Changes to a minibinder against a deazaflavin-dependent oxidoreductase

The target was a nitroreductase family deazaflavin-dependent oxidoreductase from Actinoplanes sp. TBRC 11911.

Target sequence: MLVSSNNPIIDRFRSNAGVLGGHWEGKTTLLLHTPGRKTGRELVHPLVAAPYGDDSYVICGSQGGAPDDPQWFANLEAVAGPVTIELGTDTLKADHREFRPGRDEDWARLYDVFGAYWPDAAEYEKKTDRQFPVAVITPR

Starting binder sequence: PPSLSEETLRAAAREMYWYARAQGFNPSFSEVYEAVVMFALQNQSDDPDTPSEHMARVKRIFRRMVDQMLRRRRR

Structure prediction before any mutation:
């Protein structure tokens, strides 16, 4: 894993034991690694990770209410096996399962888990017509 | 691979800040800067691109978000 000084959010996560502070104060965050579908290049995405059950987290493709789903969500969904996450100071393999509005029966319930943890999601909803896909991440 | 410097991110944020204000919104600069940084992270190209191409994509996303917000506006 190469150290990057070019993204202040990733640098802050890594230098502060996985704690971003500020807007994210008191909330669990993780770095999600996804391989690019064409080149396999490792891409790293800092995300709010809502605790779910004893061993899992819900992450959300809200992208602050931007009009399109983030590319990382599709990249994640395309991975057949576990993905790499950073959580606290740990780098871990994690299982993942994606849930999309209109496609997956459990989407609404899991989105509500995320929204209860991260109420800013309600403000993001005001910016766009799309509903936000979610994924359940389970560290191994 | 080339990455976006803080100077480049800040310059884009300044441009997008004034774009948003021109449309009648009043964000803080820090809100715009954080959005620009997060869009850059969440919309990295699977193919290598230049910093200029990456930032153009980020600005396009930001402008589209502002335009959609304007169309949805309730006063």
């Amino acid at each position: 894993m190469l150290v990057s000084s070019n993204n202040p959010i990733i640098d802050r996560f890594r230098s502060n034991a996985g704690v971003l502070g500020g807007h994210w104060e008191g909330k669990t965050t993780l770095l999600l690694h996804t391989p690019g579908r064409k080149t396999g290049r490792e891409l790293v995405h800092p995300l709010v990770a809502a605790p779910y059950g004893d061993d899992s987290y819900v992450i959300c493709g809200s992208q602050g209410g931007a009009p399109d789903d983030p590319q990382w969500f599709a990249n994640l969904e395309a991975v057949a096996g576990p993905v790499t996450i950073e959580l606290g100071t740990d780098t871990l393999k994690a299982d993942h399962r994606e849930f999309r509005p209109g496609r997956d029966e459990d989407w609404a319930r899991l989105y509500d888990v995320f929204g209860a943890y991260w109420p800013d999601a309600a403000e993001y909803e005001k910016k766009t017509d799309r509903q936000f896909p979610v994924a359940v991440i389970t560290p191994r | 691979p080339p990455s976006l410097s803080e100077e480049t991110l800040r310059a884009a944020a300044r441009e997008m800040y004034w774009y948003a204000r021109a449309q009648g919104f009043n964000p803080s600069f820090s809100e715009v800067y954080e959005a620009v940084v997060m869009f850059a992270l969440q919309n990295q190209s699977d193919d290598p691109d230049t910093p200029s191409e990456h930032m153009a994509r980020v600005k396009r996303i930001f402008r589209r978000m502002v335009d959609q917000m304007l169309r949805r506006r309730r006063r």

All structures and binding outcomes here were computed, and none was confirmed by experiment.

The first trial changed the binder's Ser3 to His and Arg72 to Gln, and the predicted bond with the target was weaker than in the starting design. Ser3, in the opening loop, had rested against target Asn6. Arg72, in the third helix, had formed a salt bridge with target Asp129, hydrogen-bonded to the backbone of Lys126 and Thr128, and lain along Lys127. Gln is shorter and uncharged, so losing the salt bridge was a plausible cost, though the variant had no reliable placement to confirm it. The starting design remained the working design.

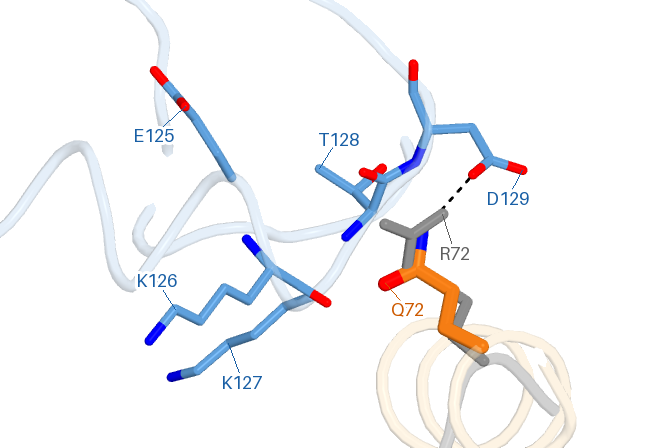
Binder Arg72 to Gln near target Lys126, Lys127, Thr128 and Asp129, with the old side chain in gray, the new in orange and target residues in blue. In every panel, a dashed line is a polar contact in that particular model; a bond that most other predictions lack is treated as absent in the text.

With Gln44 to Glu and Ser45 to Pro, both in the loop after the second helix, the binder roughly matched the working design in predicted binding. Glu44 still lay against target Leu43 but gave up the hydrogen bond to the Val44 backbone, while Pro45 preserved the backbone bond to target Arg41. Elsewhere, binder Gln42 gained a hydrogen bond to target Trp72, binder Asp47 lost its salt bridge with Lys38, and binder Leu41 left Ile10. Gains and losses may have cancelled, and neither change was kept.

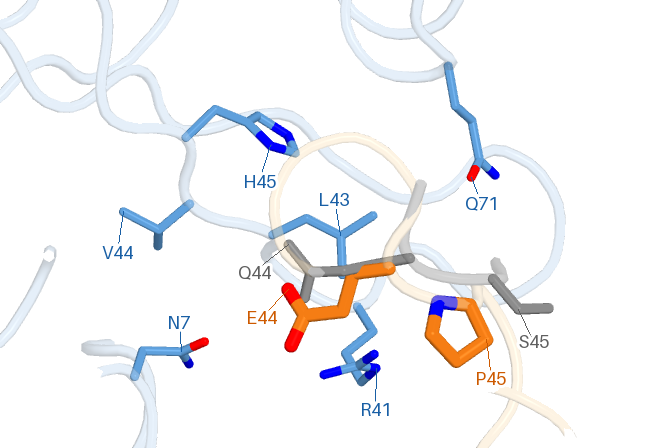
Binder Gln44 to Glu and Ser45 to Pro, with target Arg41, Leu43, Val44 and His45.

For Pro1 to Glu with Arg64 to Pro, binding was assessed as far weaker than the working design's. Pro1 had only grazed target Arg41, but Arg64 had leaned on target Pro67 and paired with Asp68. Proline removes that charge and tends to break a helix, which made position 64 the likelier culprit, although no dependable complex emerged.

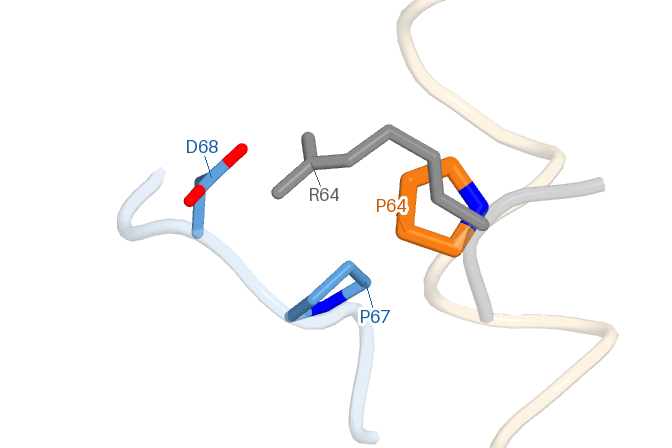
Binder Arg64 to Pro beside target Pro67 and Asp68, with the variant overlaid on the earlier design's pose.

The model estimated that Gln68 to Ala with Met69 to Gln diminished binding. These third-helix neighbours had covered target Pro67 and Thr128, and target Lys127, respectively. The variant's position was uncertain, but Ala offers less surface than Gln, and a polar amide probably suits the hydrocarbon stem of a lysine less well than Met does.

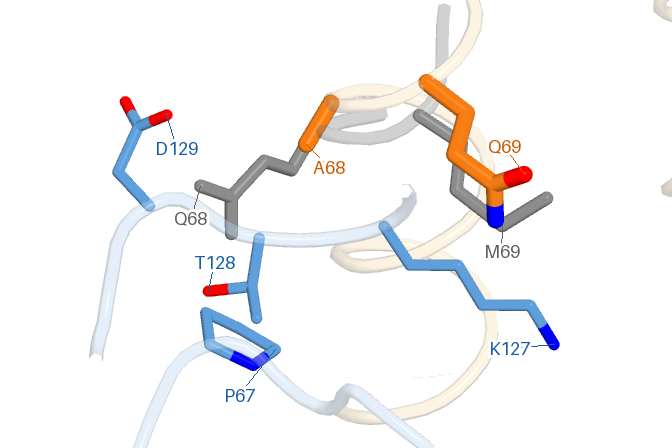
Binder Gln68 to Ala and Met69 to Gln, with target Pro67, Lys127 and Thr128.

The form carrying Leu41 to Tyr and Gln68 to Ile was predicted to grip the target less tightly. Leu41, in the second helix, had sat among target Asn7, Ile9, Ile10 and Pro46, with its backbone hydrogen-bonded to His45. A tyrosine ring may have been too bulky there, and Ile68 replaced a flexible polar side chain with a stiff, branched one. Without a trustworthy structure, the two effects could not be separated.

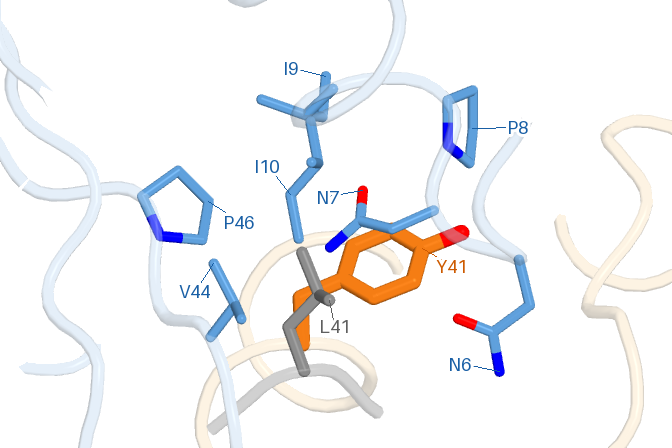
Binder Leu41 to Tyr among target Asn7, Ile9, Ile10 and Pro46.

In the Met38 to Phe and Arg64 to His variant, the computed bond was far weaker than in the working design, and the binder found no convincing position. Met38, in the second helix, had just brushed target Ile9 and Pro46, where a rigid ring might fit less easily. His is shorter than Arg and mostly neutral, so, like Pro, it was a poor candidate to pair with target Asp68.

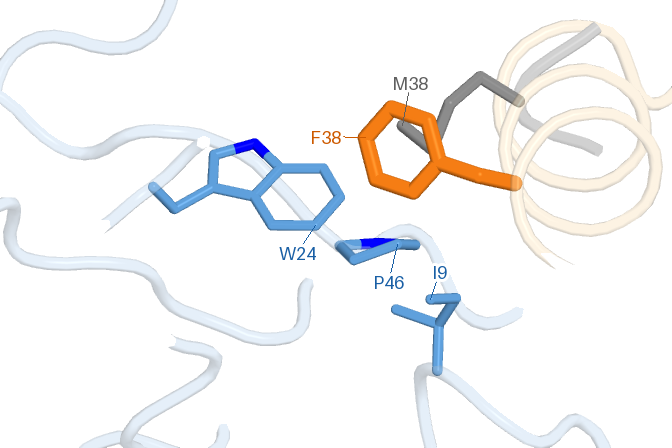
Binder Met38 to Phe, with target Ile9, Trp24 and Pro46.

Carrying Asp47 to Trp and Arg72 to Thr, the binder was predicted to underperform the working design. Both old residues had made salt bridges, the loop's Asp47 with target Lys38 and Arg72 with target Asp129. Neither replacement is charged, which could account for the decline, though the new contacts were unresolved.

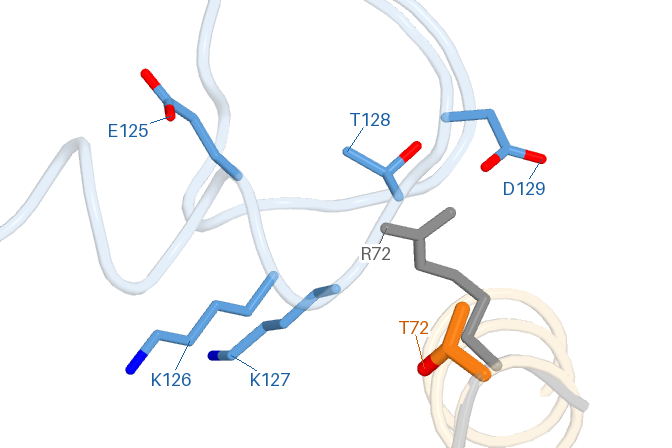
Binder Arg72 to Thr near target Lys126, Lys127, Thr128 and Asp129, with the variant overlaid on the earlier design's pose.

Binding of the Tyr33 to Asp and Met69 to Leu variant was assessed as weaker, again without a credible complex. Tyr33 had made no lasting contact with the target, so any effect there was probably indirect, perhaps on the stability of the second helix. Leu69 stayed hydrophobic, but its branched shape may have followed target Lys127 less well than Met had.

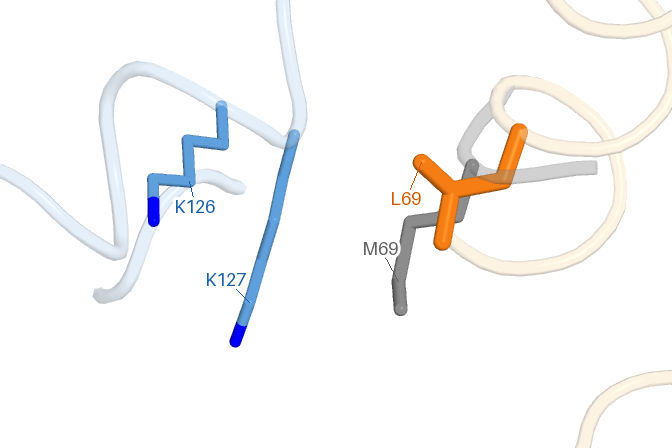
Binder Met69 to Leu beside target Lys126 and Lys127.

Phe39 to Leu with Gln68 to Leu lowered the estimated binding. Phe39, at the end of the second helix's contact with the target's Gln63 loop, had lain against Gln63 and Ala66, and Leu offers a smaller face. Leu68, like Ala and Ile before it, lacked an amide for the polar surroundings of target Thr128. Both explanations were tentative, since the variant could not be placed reliably.

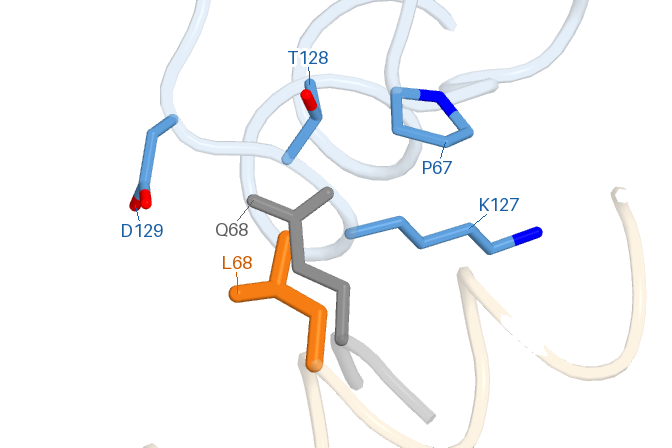
Binder Gln68 to Leu, with target Pro67, Lys127, Thr128 and Asp129.

The Asn43 to Thr and Asp46 to Asn form was expected to hold the target less tightly, and its placement was unclear. In the binder's loop, Asn43 had hydrogen-bonded to target Gln63, while Asp46 had nestled against target Gly36, Arg37 and Lys38, with hydrogen bonds to the Arg37 backbone and Thr39. A carboxylate is well suited to backbone NH groups in a positively charged turn, and neutral Asn was probably an inferior substitute. Thr43 may also have fallen short of Gln63.

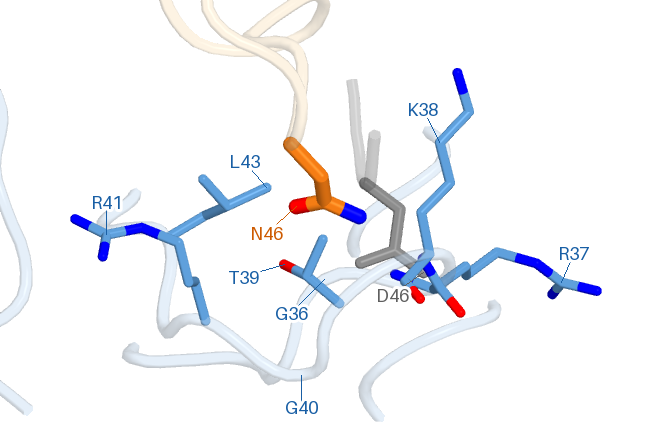
Binder Asp46 to Asn, with target Gly36, Arg37, Lys38 and Thr39.

In the Ala35 to Gln and Asp47 to Glu variant, the predicted bond was stronger than in the working design. Ala35, in the second helix, had no regular partner, whereas Gln35 lightly touched target Gln63, Gly64 and Lys127. Glu47 kept the negative charge but lay against target Lys38 and Thr39 in place of the former salt bridge. The added reach of either side chain may have helped. Both changes entered the working design.

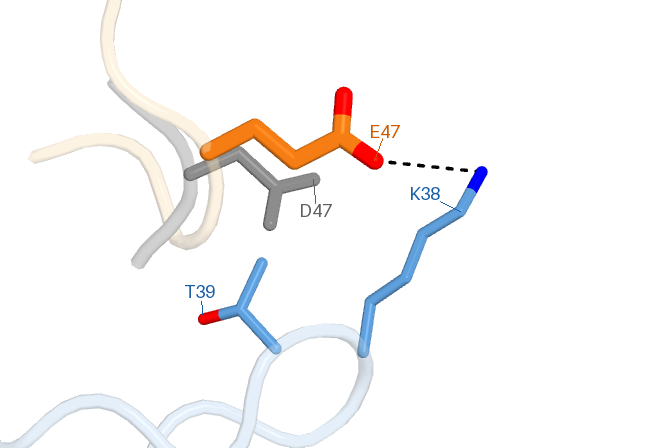
Binder Asp47 to Glu beside target Lys38 and Thr39, with the old binder overlaid on the new pose.

With Pro1 to Lys and Asp46 to Gln, the binder fell far short of the new working design in predicted binding. Pro1 had merely skimmed target Asn6, but Asp46 had by now been hydrogen-bonded along the backbone of target Arg37, Lys38 and Thr39, and to the Thr39 side chain. No dependable structure resulted, but the outcomes with Asn and Gln both suggested that this turn needed a compact, charged acceptor.

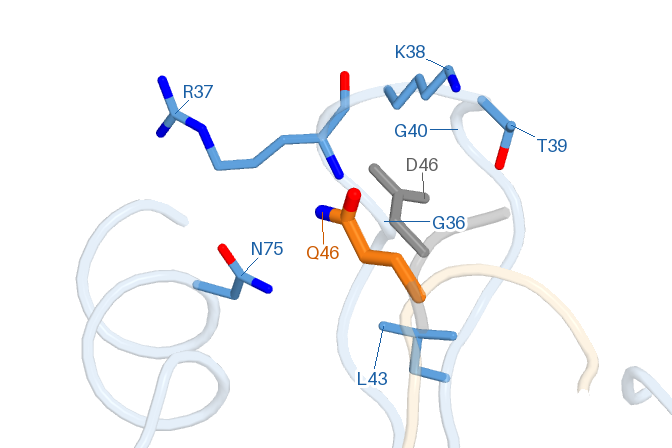
Binder Asp46 to Gln, with target Gly36, Arg37, Lys38 and Thr39.

For Glu34 to Lys with Met69 to Phe, computed binding was weaker and the binder's position uncertain. Glu34, in the second helix, had made only glancing contact with target His23, and its charge was now reversed. Phe69 put a rigid ring where Met had met target Lys127. Together with Gln and Leu, this hinted that the site preferred a flexible, unbranched, nonpolar chain.

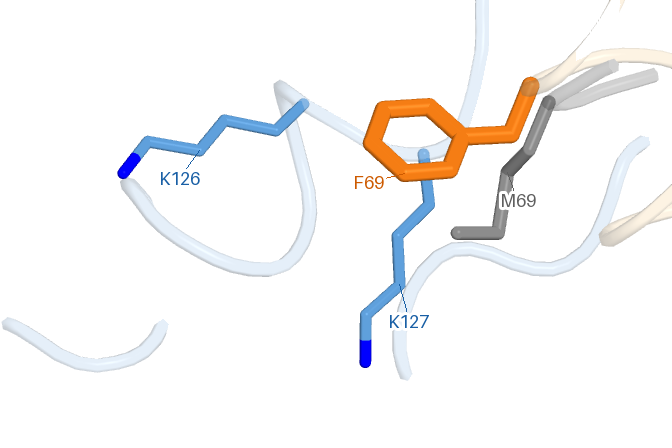
Binder Met69 to Phe beside target Lys126 and Lys127.

The model estimated that Glu6 to Arg with Leu41 to Ala greatly boosted binding. Position 6, in the first helix, had no persistent target contact before or after. Ala41 still touched target Asn7 and Pro46 but no longer Ile9, and binder Val37 gained a backbone hydrogen bond to Asn7. Binder Gln42 lost its packing against target Gln63, and binder Asp46 against Arg37. The smaller side chain may have let the second helix settle closer, consistent with the result for Tyr41, although Arg6 could have contributed indirectly. Both changes were carried forward.

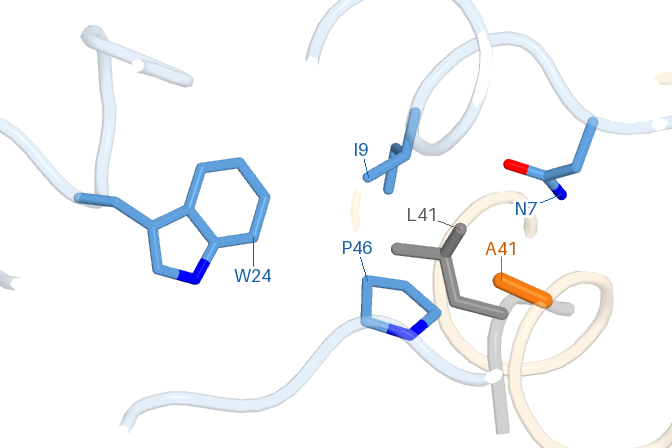
Binder Leu41 to Ala, with target Asn7, Ile9, Trp24 and Pro46.

The form with Met38 to Phe and Gln44 to Glu had a far looser predicted grip than the working design. Met38 had packed against target Ile9 and Trp24, and Phe also reached Leu20, Pro46 and Leu47. Glu44 traded the hydrogen bond to the target's Val44 backbone for a salt bridge with Arg41. However, the binder shifted. It gained salt bridges from Arg6 to target Asp11 and from Glu34 to target Arg12, but Phe39 left target Gln63 and Ala66, and Asp46 lost its bond to the Arg37 backbone. The ring appeared to win local contacts at the expense of the overall fit.

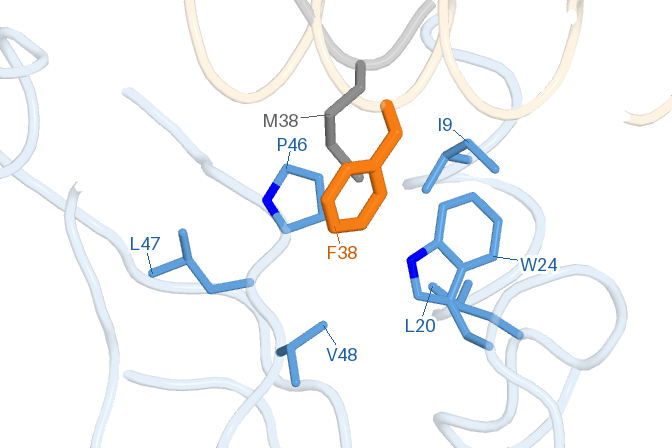
Binder Met38 to Phe among target Ile9, Leu20, Trp24, Pro46 and Leu47.

In the Met38 to Phe and Met69 to Gln variant, the modelled bond was far weaker. Phe38 added target Pro46 to its contacts with Ile9 and Trp24, while Gln69 let go of target Lys127. Binder Glu34 again paired with target Arg12, but binder Phe39 lost Ala66, and binder Asp46 and Pro48 lost their contacts with target Arg41. Phe38 had now accompanied a large decline with each of its partner changes, which suggested that the ring levered the binder out of place.

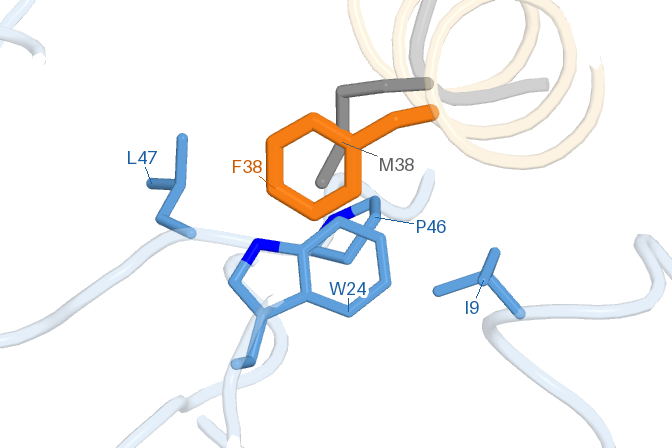
Binder Met38 to Phe, with target Ile9, Trp24, Pro46 and Leu47.

Carrying Ala41 to Leu and His54 to Asp, the binder was predicted to underperform the working design by a wide margin. Leu41 regained target Ile9 and kept Pro46 but lost Asn7. Binder Val37 lost its backbone bond to Asn7, and both it and binder Leu9 came away from target Pro8. In the third helix, Asp54 lost the faint contact that His had made with target Asn6. The Val37 bond had appeared with Ala41 and vanished with Leu, supporting the idea that a small residue allowed closer seating, though Asp54 may have shared the blame.

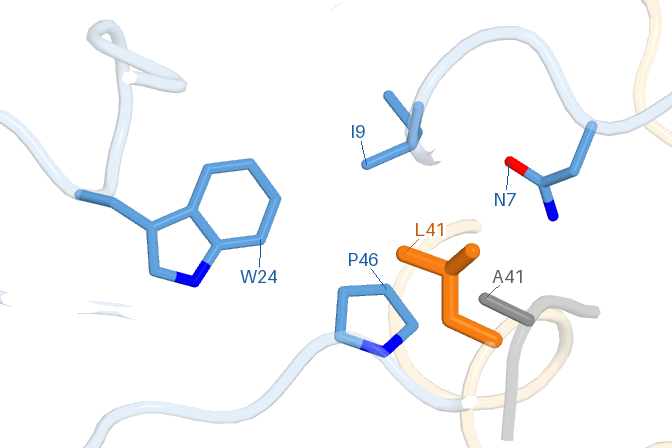
Binder Ala41 to Leu, with target Asn7, Ile9, Trp24 and Pro46.

The best design overall combined Glu6 to Arg, Ala35 to Gln, Leu41 to Ala and Asp47 to Glu. Its interface was modelled with confidence, and its predicted binding was far stronger than the starting design's.

Final binder sequence: PPSLSRETLRAAAREMYWYARAQGFNPSFSEVYEQVVMFAAQNQSDEPDTPSEHMARVKRIFRRMVDQMLRRRRR

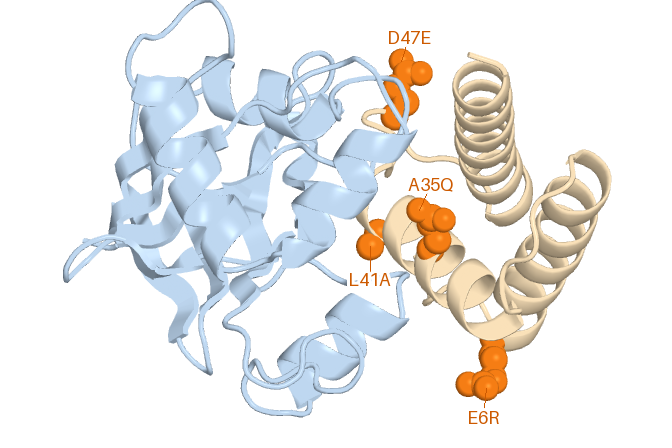
The whole final complex, with the target in pale blue, the binder in pale orange and the side chains that differ from the start as orange spheres.

Because changes always came in pairs, the preferences at single positions remained inferences. On the second helix, the predictions favored a small residue at 41 against target Asn7 and Pro46, with the Val37 backbone close enough to bond to Asn7. They also favored flexible Met38 against target Ile9 and Trp24, and aromatic Phe39 against target Gln63 and Ala66. In the loop, they favored Asn43 for target Gln63 and especially Asp46 for the backbone from target Arg37 to Thr39, while Glu44 and Pro45 were tolerated together in the starting design.

On the third helix, the predictions favored long, positive side chains at 64 and 72 for target Asp68 and Asp129, and Met69 along target Lys127. They also favored Gln68, whose amide in the final design hydrogen-bonded to target Thr128 and the backbone of Gly65 and Lys127. They argued against rings at 38, bulk at 41, neutral substitutes at 46, 64 or 72, nonpolar residues at 68, and new local contacts gained by unseating the rest of the binder.